# Recognition of Cren7 by a nanobody

The target is the chromatin protein Cren7 from Halobacteria: MAVITYETPDGLAEIEVPPSEISYDGSRHHWKVKTDERNGREIHAYIPRERVFAVEVKGKRAGTQITRS

The starting binder is a nanobody of 126 residues: EVQLVESGGGLVQPGGSLRLSCAASGFTDDDDRWSWVRQAPGKGLEWIGRILLEGGTIYNPSLKSLVTISRDNSKNTLYLQMNSLRAEDTATYYCARRRLSGSGYRIVNILDYDYWGQGTTVTVSS

The two are predicted to dock like this:
Amino acid sequence: MAVITYETPDGLAEIEVPPSEISYDGSRHHWKVKTDERNGREIHAYIPRERVFAVEVKGKRAGTQITRS
Amino acid sequence: EVQLVESGGGLVQPGGSLRLSCAASGFTDDDDRWSWVRQAPGKGLEWIGRILLEGGTIYNPSLKSLVTISRDNSKNTLYLQMNSLRAEDTATYYCARRRLSGSGYRIVNILDYDYWGQGTTVTVSS
């Protein structure tokens, strides 16, 4: 599992997703996160890097993390 | 059975320092979300911060300069160090823990935890 912790206007939020469903777009400076799937349609959140506190990856040799502050 | 027990609260003068402890028992998973949260009288819950899997921390930006969170795995204890305390820091301080689901998608509020301690009260008054 991966966890992204980030800021919203209403406070901090977290999303848990499989590691394959989260990626960073270096050219656009945001994280792309799949948050839902309904009737074969994927729903994604695009989170600007400046709102991200941490991205943590569970399930790789325990404790592998990617952190941004 | 799992348990979280906070301790170290009390009366402190403005400008003072205090360290709170959260002793955990019965937990076997080191990658749980383990956090500090506080509630001032008549107010809602306010997230303070949590430990990261690699031993780093993340904090509520409004509190980052006032607090330090650390963990002692040999004692299975999470600490909250508070410095330069002010009257507005008067609150009940809770530790809380959430297991990672390990399956599917989970969008959670930062205050959504599976286990809570009973809290320890800090009063900052001259």

The site consists mostly of target strands, where the acidic Glu14, Glu16 and Glu56 lie among Val3, Thr5, Leu12 and Phe53. The nanobody meets it with its binding loops, CDR1, CDR2 and CDR3, and part of its framework. Numbering is sequential along each chain and follows no antibody scheme.

All structures and binding outcomes here are computed predictions, not measurements. Each trial alters the best design so far, called the template. Replaced residues always belong to the binder, and the partners they touch to the target.

## CDR2 and the flank of CDR3

The first trial combines L52S and I58S. Binder Leu52 rests against target Glu56 and Thr67, and Ile58 against target Thr5 and Phe53. The predicted outcome for engagement of the target is a loss. The variant cannot be placed reliably, so its contacts are unknown. Serines probably cover too little surface, though the two effects cannot be separated.

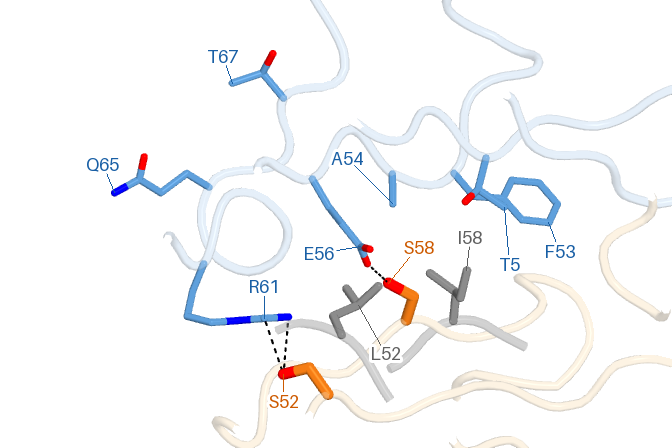
L52S and I58S near target Thr5, Phe53, Glu56 and Thr67, with old side chains gray, new ones orange and target residues blue. The close-ups each come from a single predicted structure, whose polar contacts are dashed; the text goes by what most predictions agree on, which may be fewer bonds.

I58T and R106Q come next. Ile58 lies on target Thr5 and Phe53, while Arg106 meets target Glu16 through backbone pairing, packing and a salt bridge. Due to these replacements, the modelled interaction is undermined. No dependable pose emerges; reduced nonpolar bulk, the missing charge or both may be responsible.

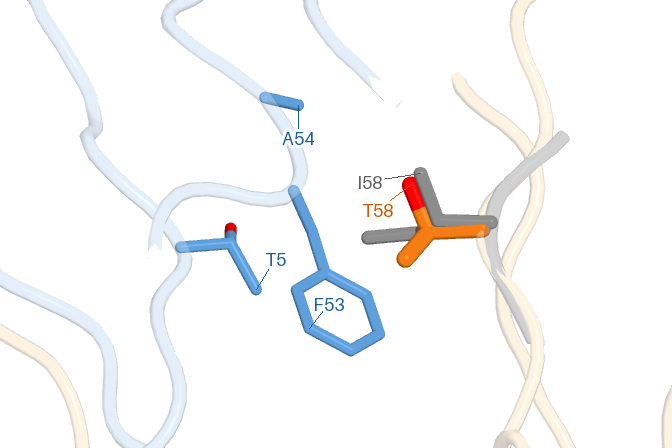
I58T laid onto the template's pose, beside target Thr5, Phe53 and Ala54.

Y105F removes the hydroxyl from a tyrosine that touches target Val17, Pro18, Glu21 and Thr35 and hydrogen-bonds to Lys34. With Y105F, the binder's predicted hold is essentially unchanged, and the template stays. Phenylalanine contacts target Val17, Thr35 and Asp36, suggesting that a ring can serve without the hydrogen bond.

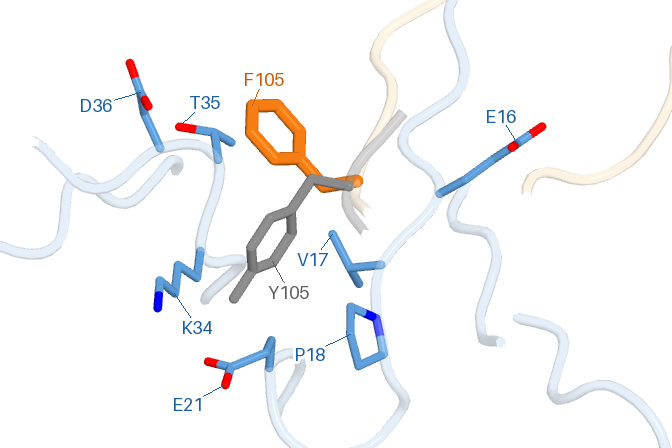
Y105F among target Val17, Pro18, Glu21, Lys34, Thr35 and Asp36.

E54N replaces a CDR2 glutamate that leans on target Gln65 and bonds to it through the backbone. The mutant is expected to bind more avidly than the template, and takes its place. Asn54 has no steady partner in this model, so contacts do not explain the gain. Removing a negative charge near an acidic surface may ease repulsion.

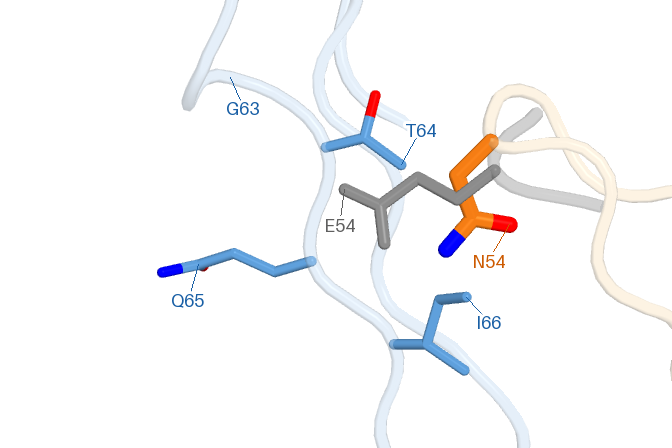
E54N beside target Gly63, Thr64, Gln65 and Ile66.

## Around the target's glutamates

L100F and V108S alter CDR3. Leu100 touches target Val3 and Glu16, while Val108 lies against target Glu14 and pairs with its backbone. Introducing both brings an improvement in predicted binding, and both are carried forward. Phe100 extends its reach to target Met1 and Lys58, and Ser108 keeps only the backbone bond. Binder Arg33 trades its salt bridge with target Glu56 for bridges to Glu14 and Glu16, while binder Arg98 releases Glu14. The ring's broader coverage is a plausible cause, but neither replacement is tested alone.

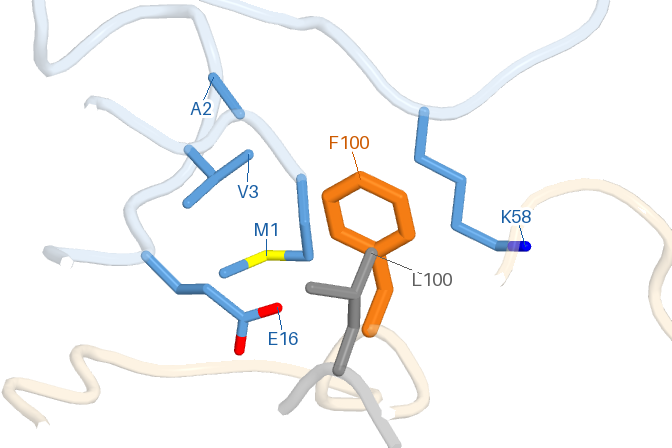
L100F with target Met1, Val3, Glu16 and Lys58.

R50N is paired with L53T. Arg50 forms salt bridges with target Glu14 and Glu56 and a hydrogen bond with Thr5; Leu53 meets target Glu56 through packing and a backbone hydrogen bond. The computed outcome for engagement is a large loss. The variant's placement is uncertain, but withdrawing a positive charge from between carboxylates is a likely cost.

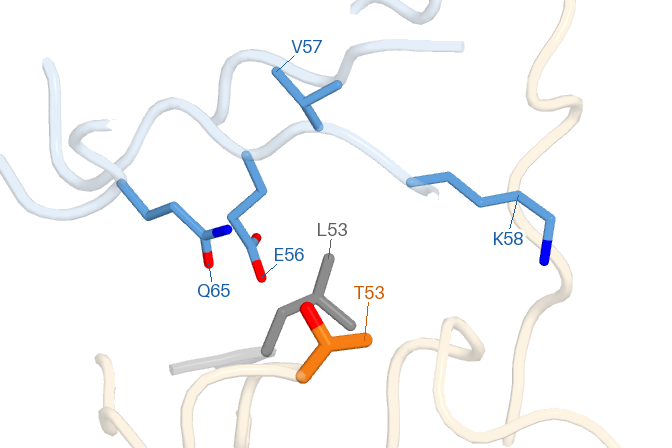
L53T laid onto the template's pose, near target Glu56, Val57, Lys58 and Gln65.

S101L and G102R change neighbors in CDR3. Ser101 hydrogen-bonds to target Glu16, and Gly102 has no lasting contact. Due to this pair, the predicted interaction is reinforced, and the variant becomes the template. Leu101 retains the backbone bond and settles against target Met1 and Glu16, Arg102 only grazes Met1, and binder Tyr105 leaves target Thr35. Added packing, attraction to the acidic site or both could account for the gain.

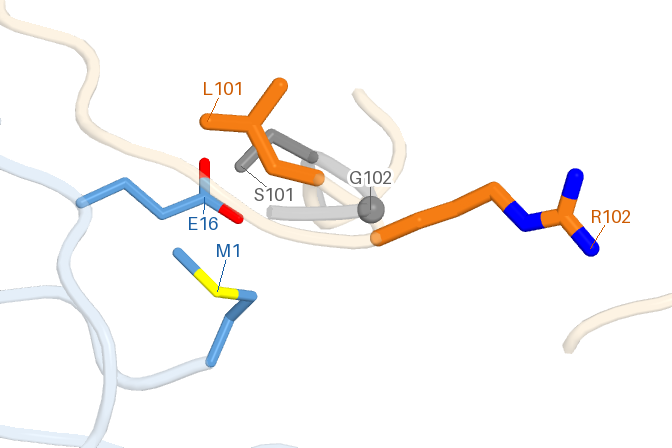
S101L and G102R beside target Met1 and Glu16.

R33N and T57Q replace an arginine bridging target Glu14 and Glu16 and a threonine with no regular partner. With both, the modelled hold is about the same, and neither is kept. Asn33 hydrogen-bonds to Glu14, Gln57 brushes target Thr67, and several contacts elsewhere rearrange. The charge at position 33 appears dispensable, at least in this pairing.

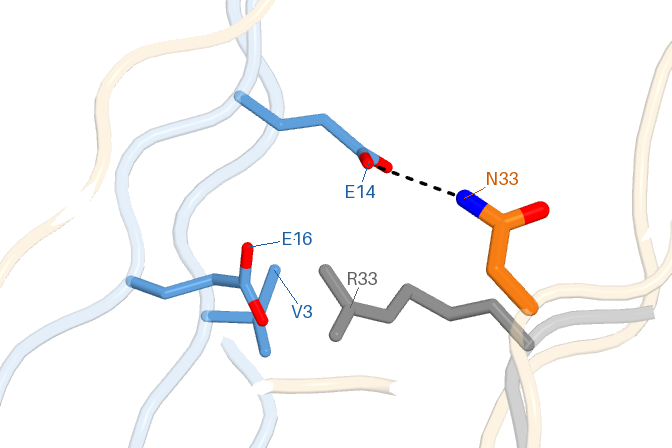
R33N with target Val3, Glu14 and Glu16.

R50N now stands alone, removing the arginine that links target Thr5, Glu14 and Glu56. This mutant is predicted to bind far less avidly than the template. Asn50 scarcely reaches target Thr5, Leu12 and Glu14, and binder Arg33 loses its bridge to Glu16. A short, neutral amide apparently cannot stand in for a long cation here. Salt bridges that look alike in a structure, as at positions 33 and 50, can differ greatly in value.

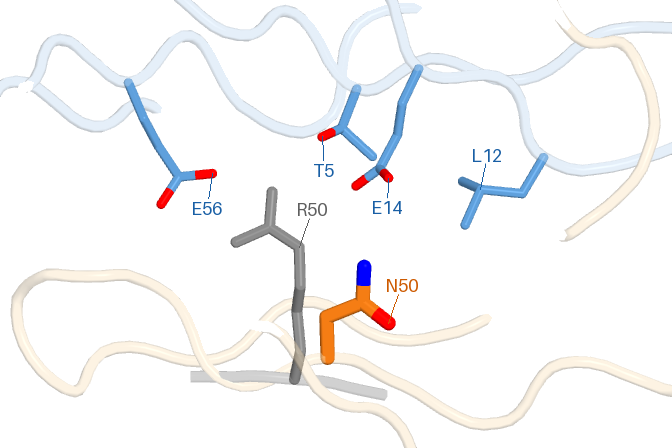
R50N among target Thr5, Leu12, Glu14 and Glu56.

## The CDR3 tip and the CDR2 surface

G104M and Y105Q follow. Gly104 skims target Met1 and Glu16 through Pro18, while Tyr105 rests on target Val17, Pro18, Glu21 and Lys34. Introducing the pair gives a decline in computed binding. Neither new residue holds a contact, and binder Arg106 moves its salt bridge from target Glu16 to Glu21. Since phenylalanine is tolerated at 105, loss of the ring is a reasonable suspect, as is loss of glycine's flexibility.

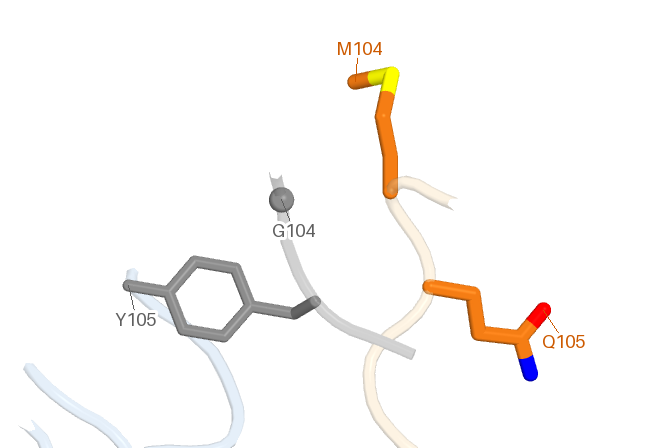
G104M and Y105Q, with the old binder laid onto the new pose and no target residue close enough to draw.

N54Y replaces an asparagine whose backbone, in the present template, pairs with that of target Arg61. The predicted outcome for engagement is no appreciable change, so Asn54 remains. Tyrosine lies along target Gly63, Thr64 and Gln65 and bonds to the Val57 backbone, while binder Asp29 loses a salt bridge to target Lys58. Similar results from such different neutral residues fit the idea that shedding glutamate's charge is what matters.

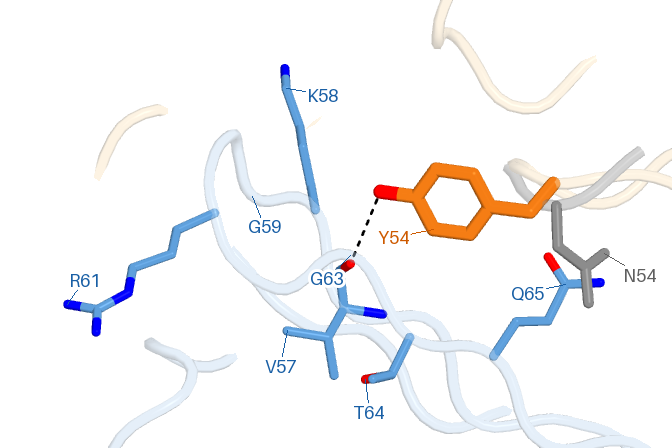
N54Y near target Val57, Arg61, Gly63, Thr64 and Gln65.

I58N puts an amide where isoleucine covers target Thr5 and Phe53. Due to I58N, the modelled interaction is severely undermined. Asn58 keeps Phe53 but loses Thr5, and binder Leu52 and Leu53 lose packing on target Ala54 and Glu56, respectively. A nonpolar side chain here probably helps seat the rest of CDR2.

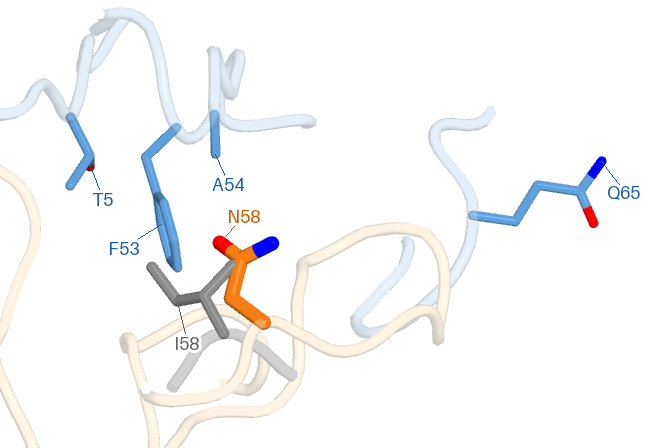
I58N beside target Thr5, Phe53, Ala54 and Gln65.

S103R and G104R enlarge residues that make only glancing contact, Ser103 with target Met1 and Gly104 with Met1 and Glu16 through Pro18. With these arginines, the predicted hold loosens. Arg103 merely grazes Met1, Arg104 finds no steady partner, and binder Tyr105 slips off target Pro18 and Glu21. Bulk in this turn may disturb the neighboring ring, outweighing any benefit of positive charge.

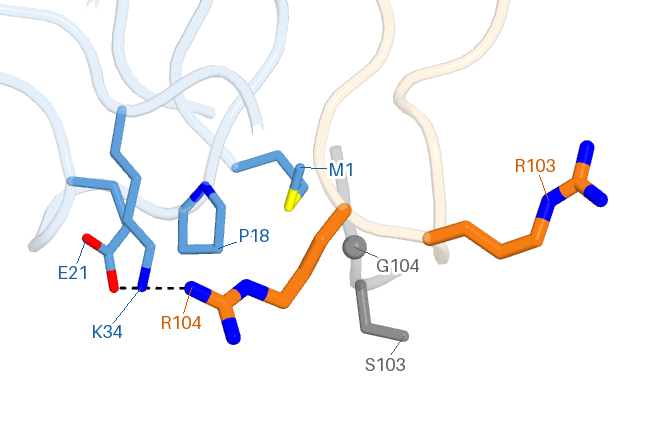
S103R and G104R with target Met1, Pro18, Glu21 and Lys34.

## Nonpolar contacts along the strands

L53K accompanies F100V. Binder Leu53 adjoins target Glu56, and Phe100 spans target Met1, Val3 and Lys58. The double mutant is expected to bind much less avidly than the template. No trustworthy pose is available to explain why. Valine may be too short to cover the ring's patch, or lysine may fit poorly despite the nearby glutamate.

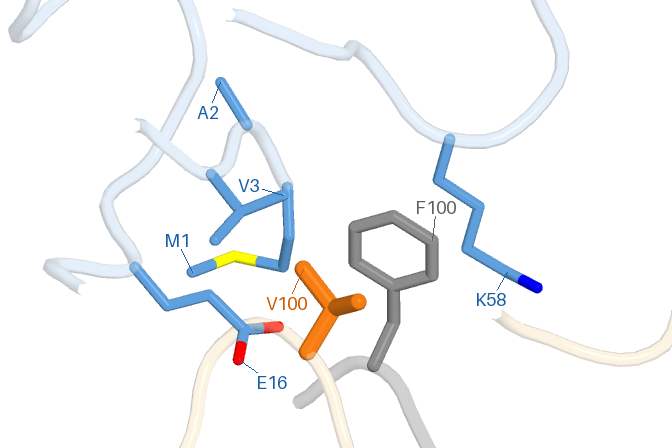
F100V laid onto the template's pose, with target Met1, Val3, Glu16 and Lys58.

I107L moves the branch point of a side chain touching target Ile15 and Thr35. Introducing it produces no real shift in predicted binding, and it is not retained. Leu107 keeps Ile15, while binder Tyr105 picks up target Thr35 and gives up Pro18, Glu21 and its bond to Lys34. This patch seems to accept either aliphatic shape.

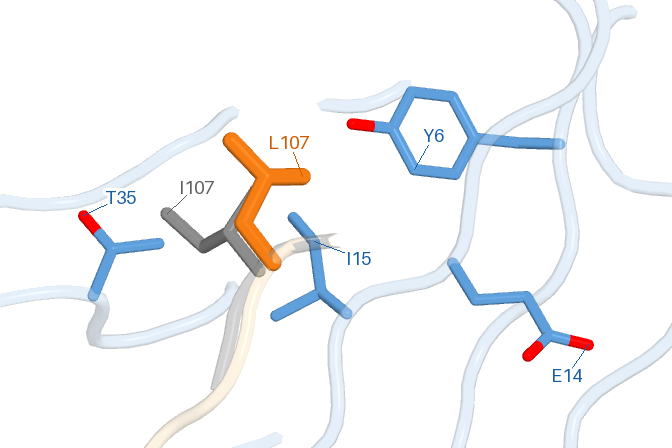
I107L among target Tyr6, Glu14, Ile15 and Thr35.

L52H and S103Q replace a leucine lying on target Ala54 and Glu56 and a serine brushing target Met1. The computed outcome for engagement is a loss. His52 hydrogen-bonds to Glu56, but binder Leu53 loses its grip on that residue and binder Ile58 leaves target Thr5. Gln103 remains peripheral. The new bond may come at the expense of CDR2's fit, although histidine's effect is not isolated.

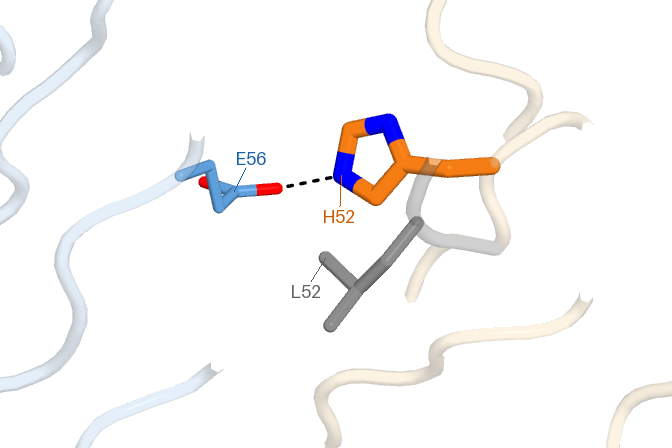
L52H beside target Glu56, with the old binder laid onto the new pose.

## Charged side chains of CDR1 and CDR3

R99L replaces an arginine in only faint contact with target Glu16. Under this replacement the predicted interaction is largely undisturbed, and the template stands. Leucine touches Glu16 just as lightly, which suggests that a charge without a close partner contributes little here.

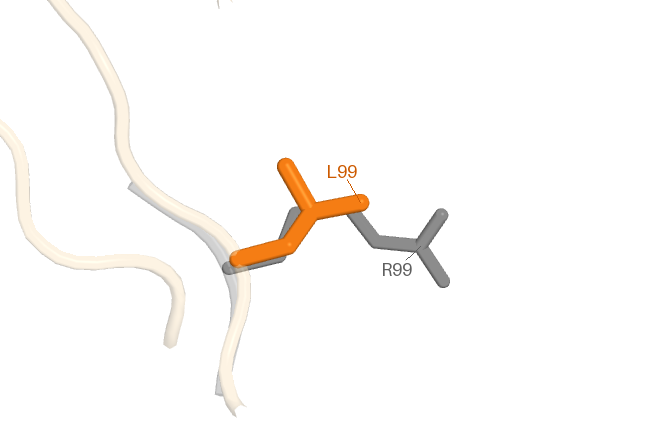
R99L, with no target residue near enough to be drawn.

D31Q and R106Y remove opposite charges. Asp31 forms a salt bridge with target Lys58, and Arg106 holds target Glu16 by both side chain and backbone. With the pair, the modelled hold loosens greatly. The pose shifts: Gln31 touches target Lys58 and Ala62, Tyr106 lands on target Asp10 and Gly11, and binder Phe100 leaves target Met1 and Lys58. One or both salt bridges may help keep the loops aligned on the site.

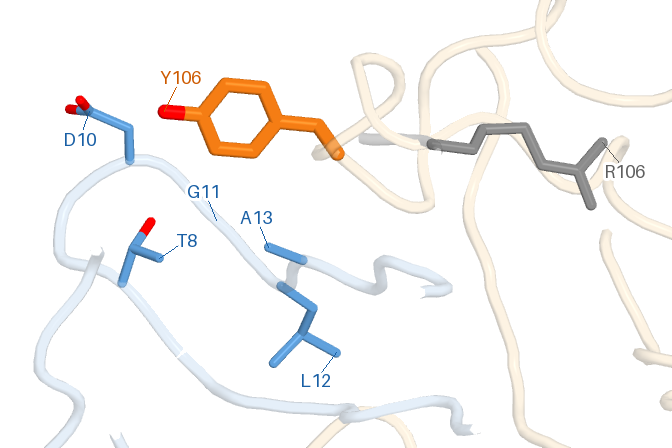
R106Y near target Asp10, Gly11 and Leu12, with the old binder laid onto the new pose.

## The interface as a whole

The best design carries E54N, L100F, S101L, G102R and V108S. It is predicted to bind far better than the start, with moderate confidence in the modelled interface.

Its sequence is: EVQLVESGGGLVQPGGSLRLSCAASGFTDDDDRWSWVRQAPGKGLEWIGRILLNGGTIYNPSLKSLVTISRDNSKNTLYLQMNSLRAEDTATYYCARRRFLRSGYRISNILDYDYWGQGTTVTVSS

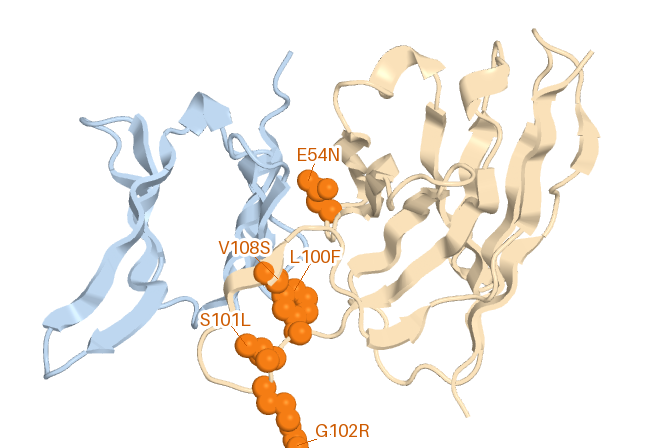
The whole final complex, with the target pale blue, the binder pale orange and side chains that differ from the start as orange spheres.

The predictions most clearly favor two binder residues, each tested alone: Arg50, a long cation between target Glu14 and Glu56, and Ile58, a nonpolar cover for target Thr5 and Phe53. Asparagine at either position is very costly. At binder position 54, they prefer a neutral side chain to glutamate.

Paired replacements lend less certain support to leucines at binder positions 52 and 53, Phe100 and Leu101 by the target's N-terminus, and Asp31 and Arg106 opposite target Lys58 and Glu16. Binder Arg102 and Ser108 belong to favorable pairs, but their own shares are unknown. In the best model, the backbone at binder positions 106, 108 and 110 pairs with target Glu16, Glu14 and Leu12. Binder position 105 accepts tyrosine or phenylalanine, 107 accepts isoleucine or leucine, and the arginines at 33 and 99 appear optional.

The predictions disfavor polar replacements in CDR2's nonpolar patch and the pairs that put bulk in place of binder Gly104. They favor positive charge placed directly against the target's carboxylates, with close nonpolar packing on either side.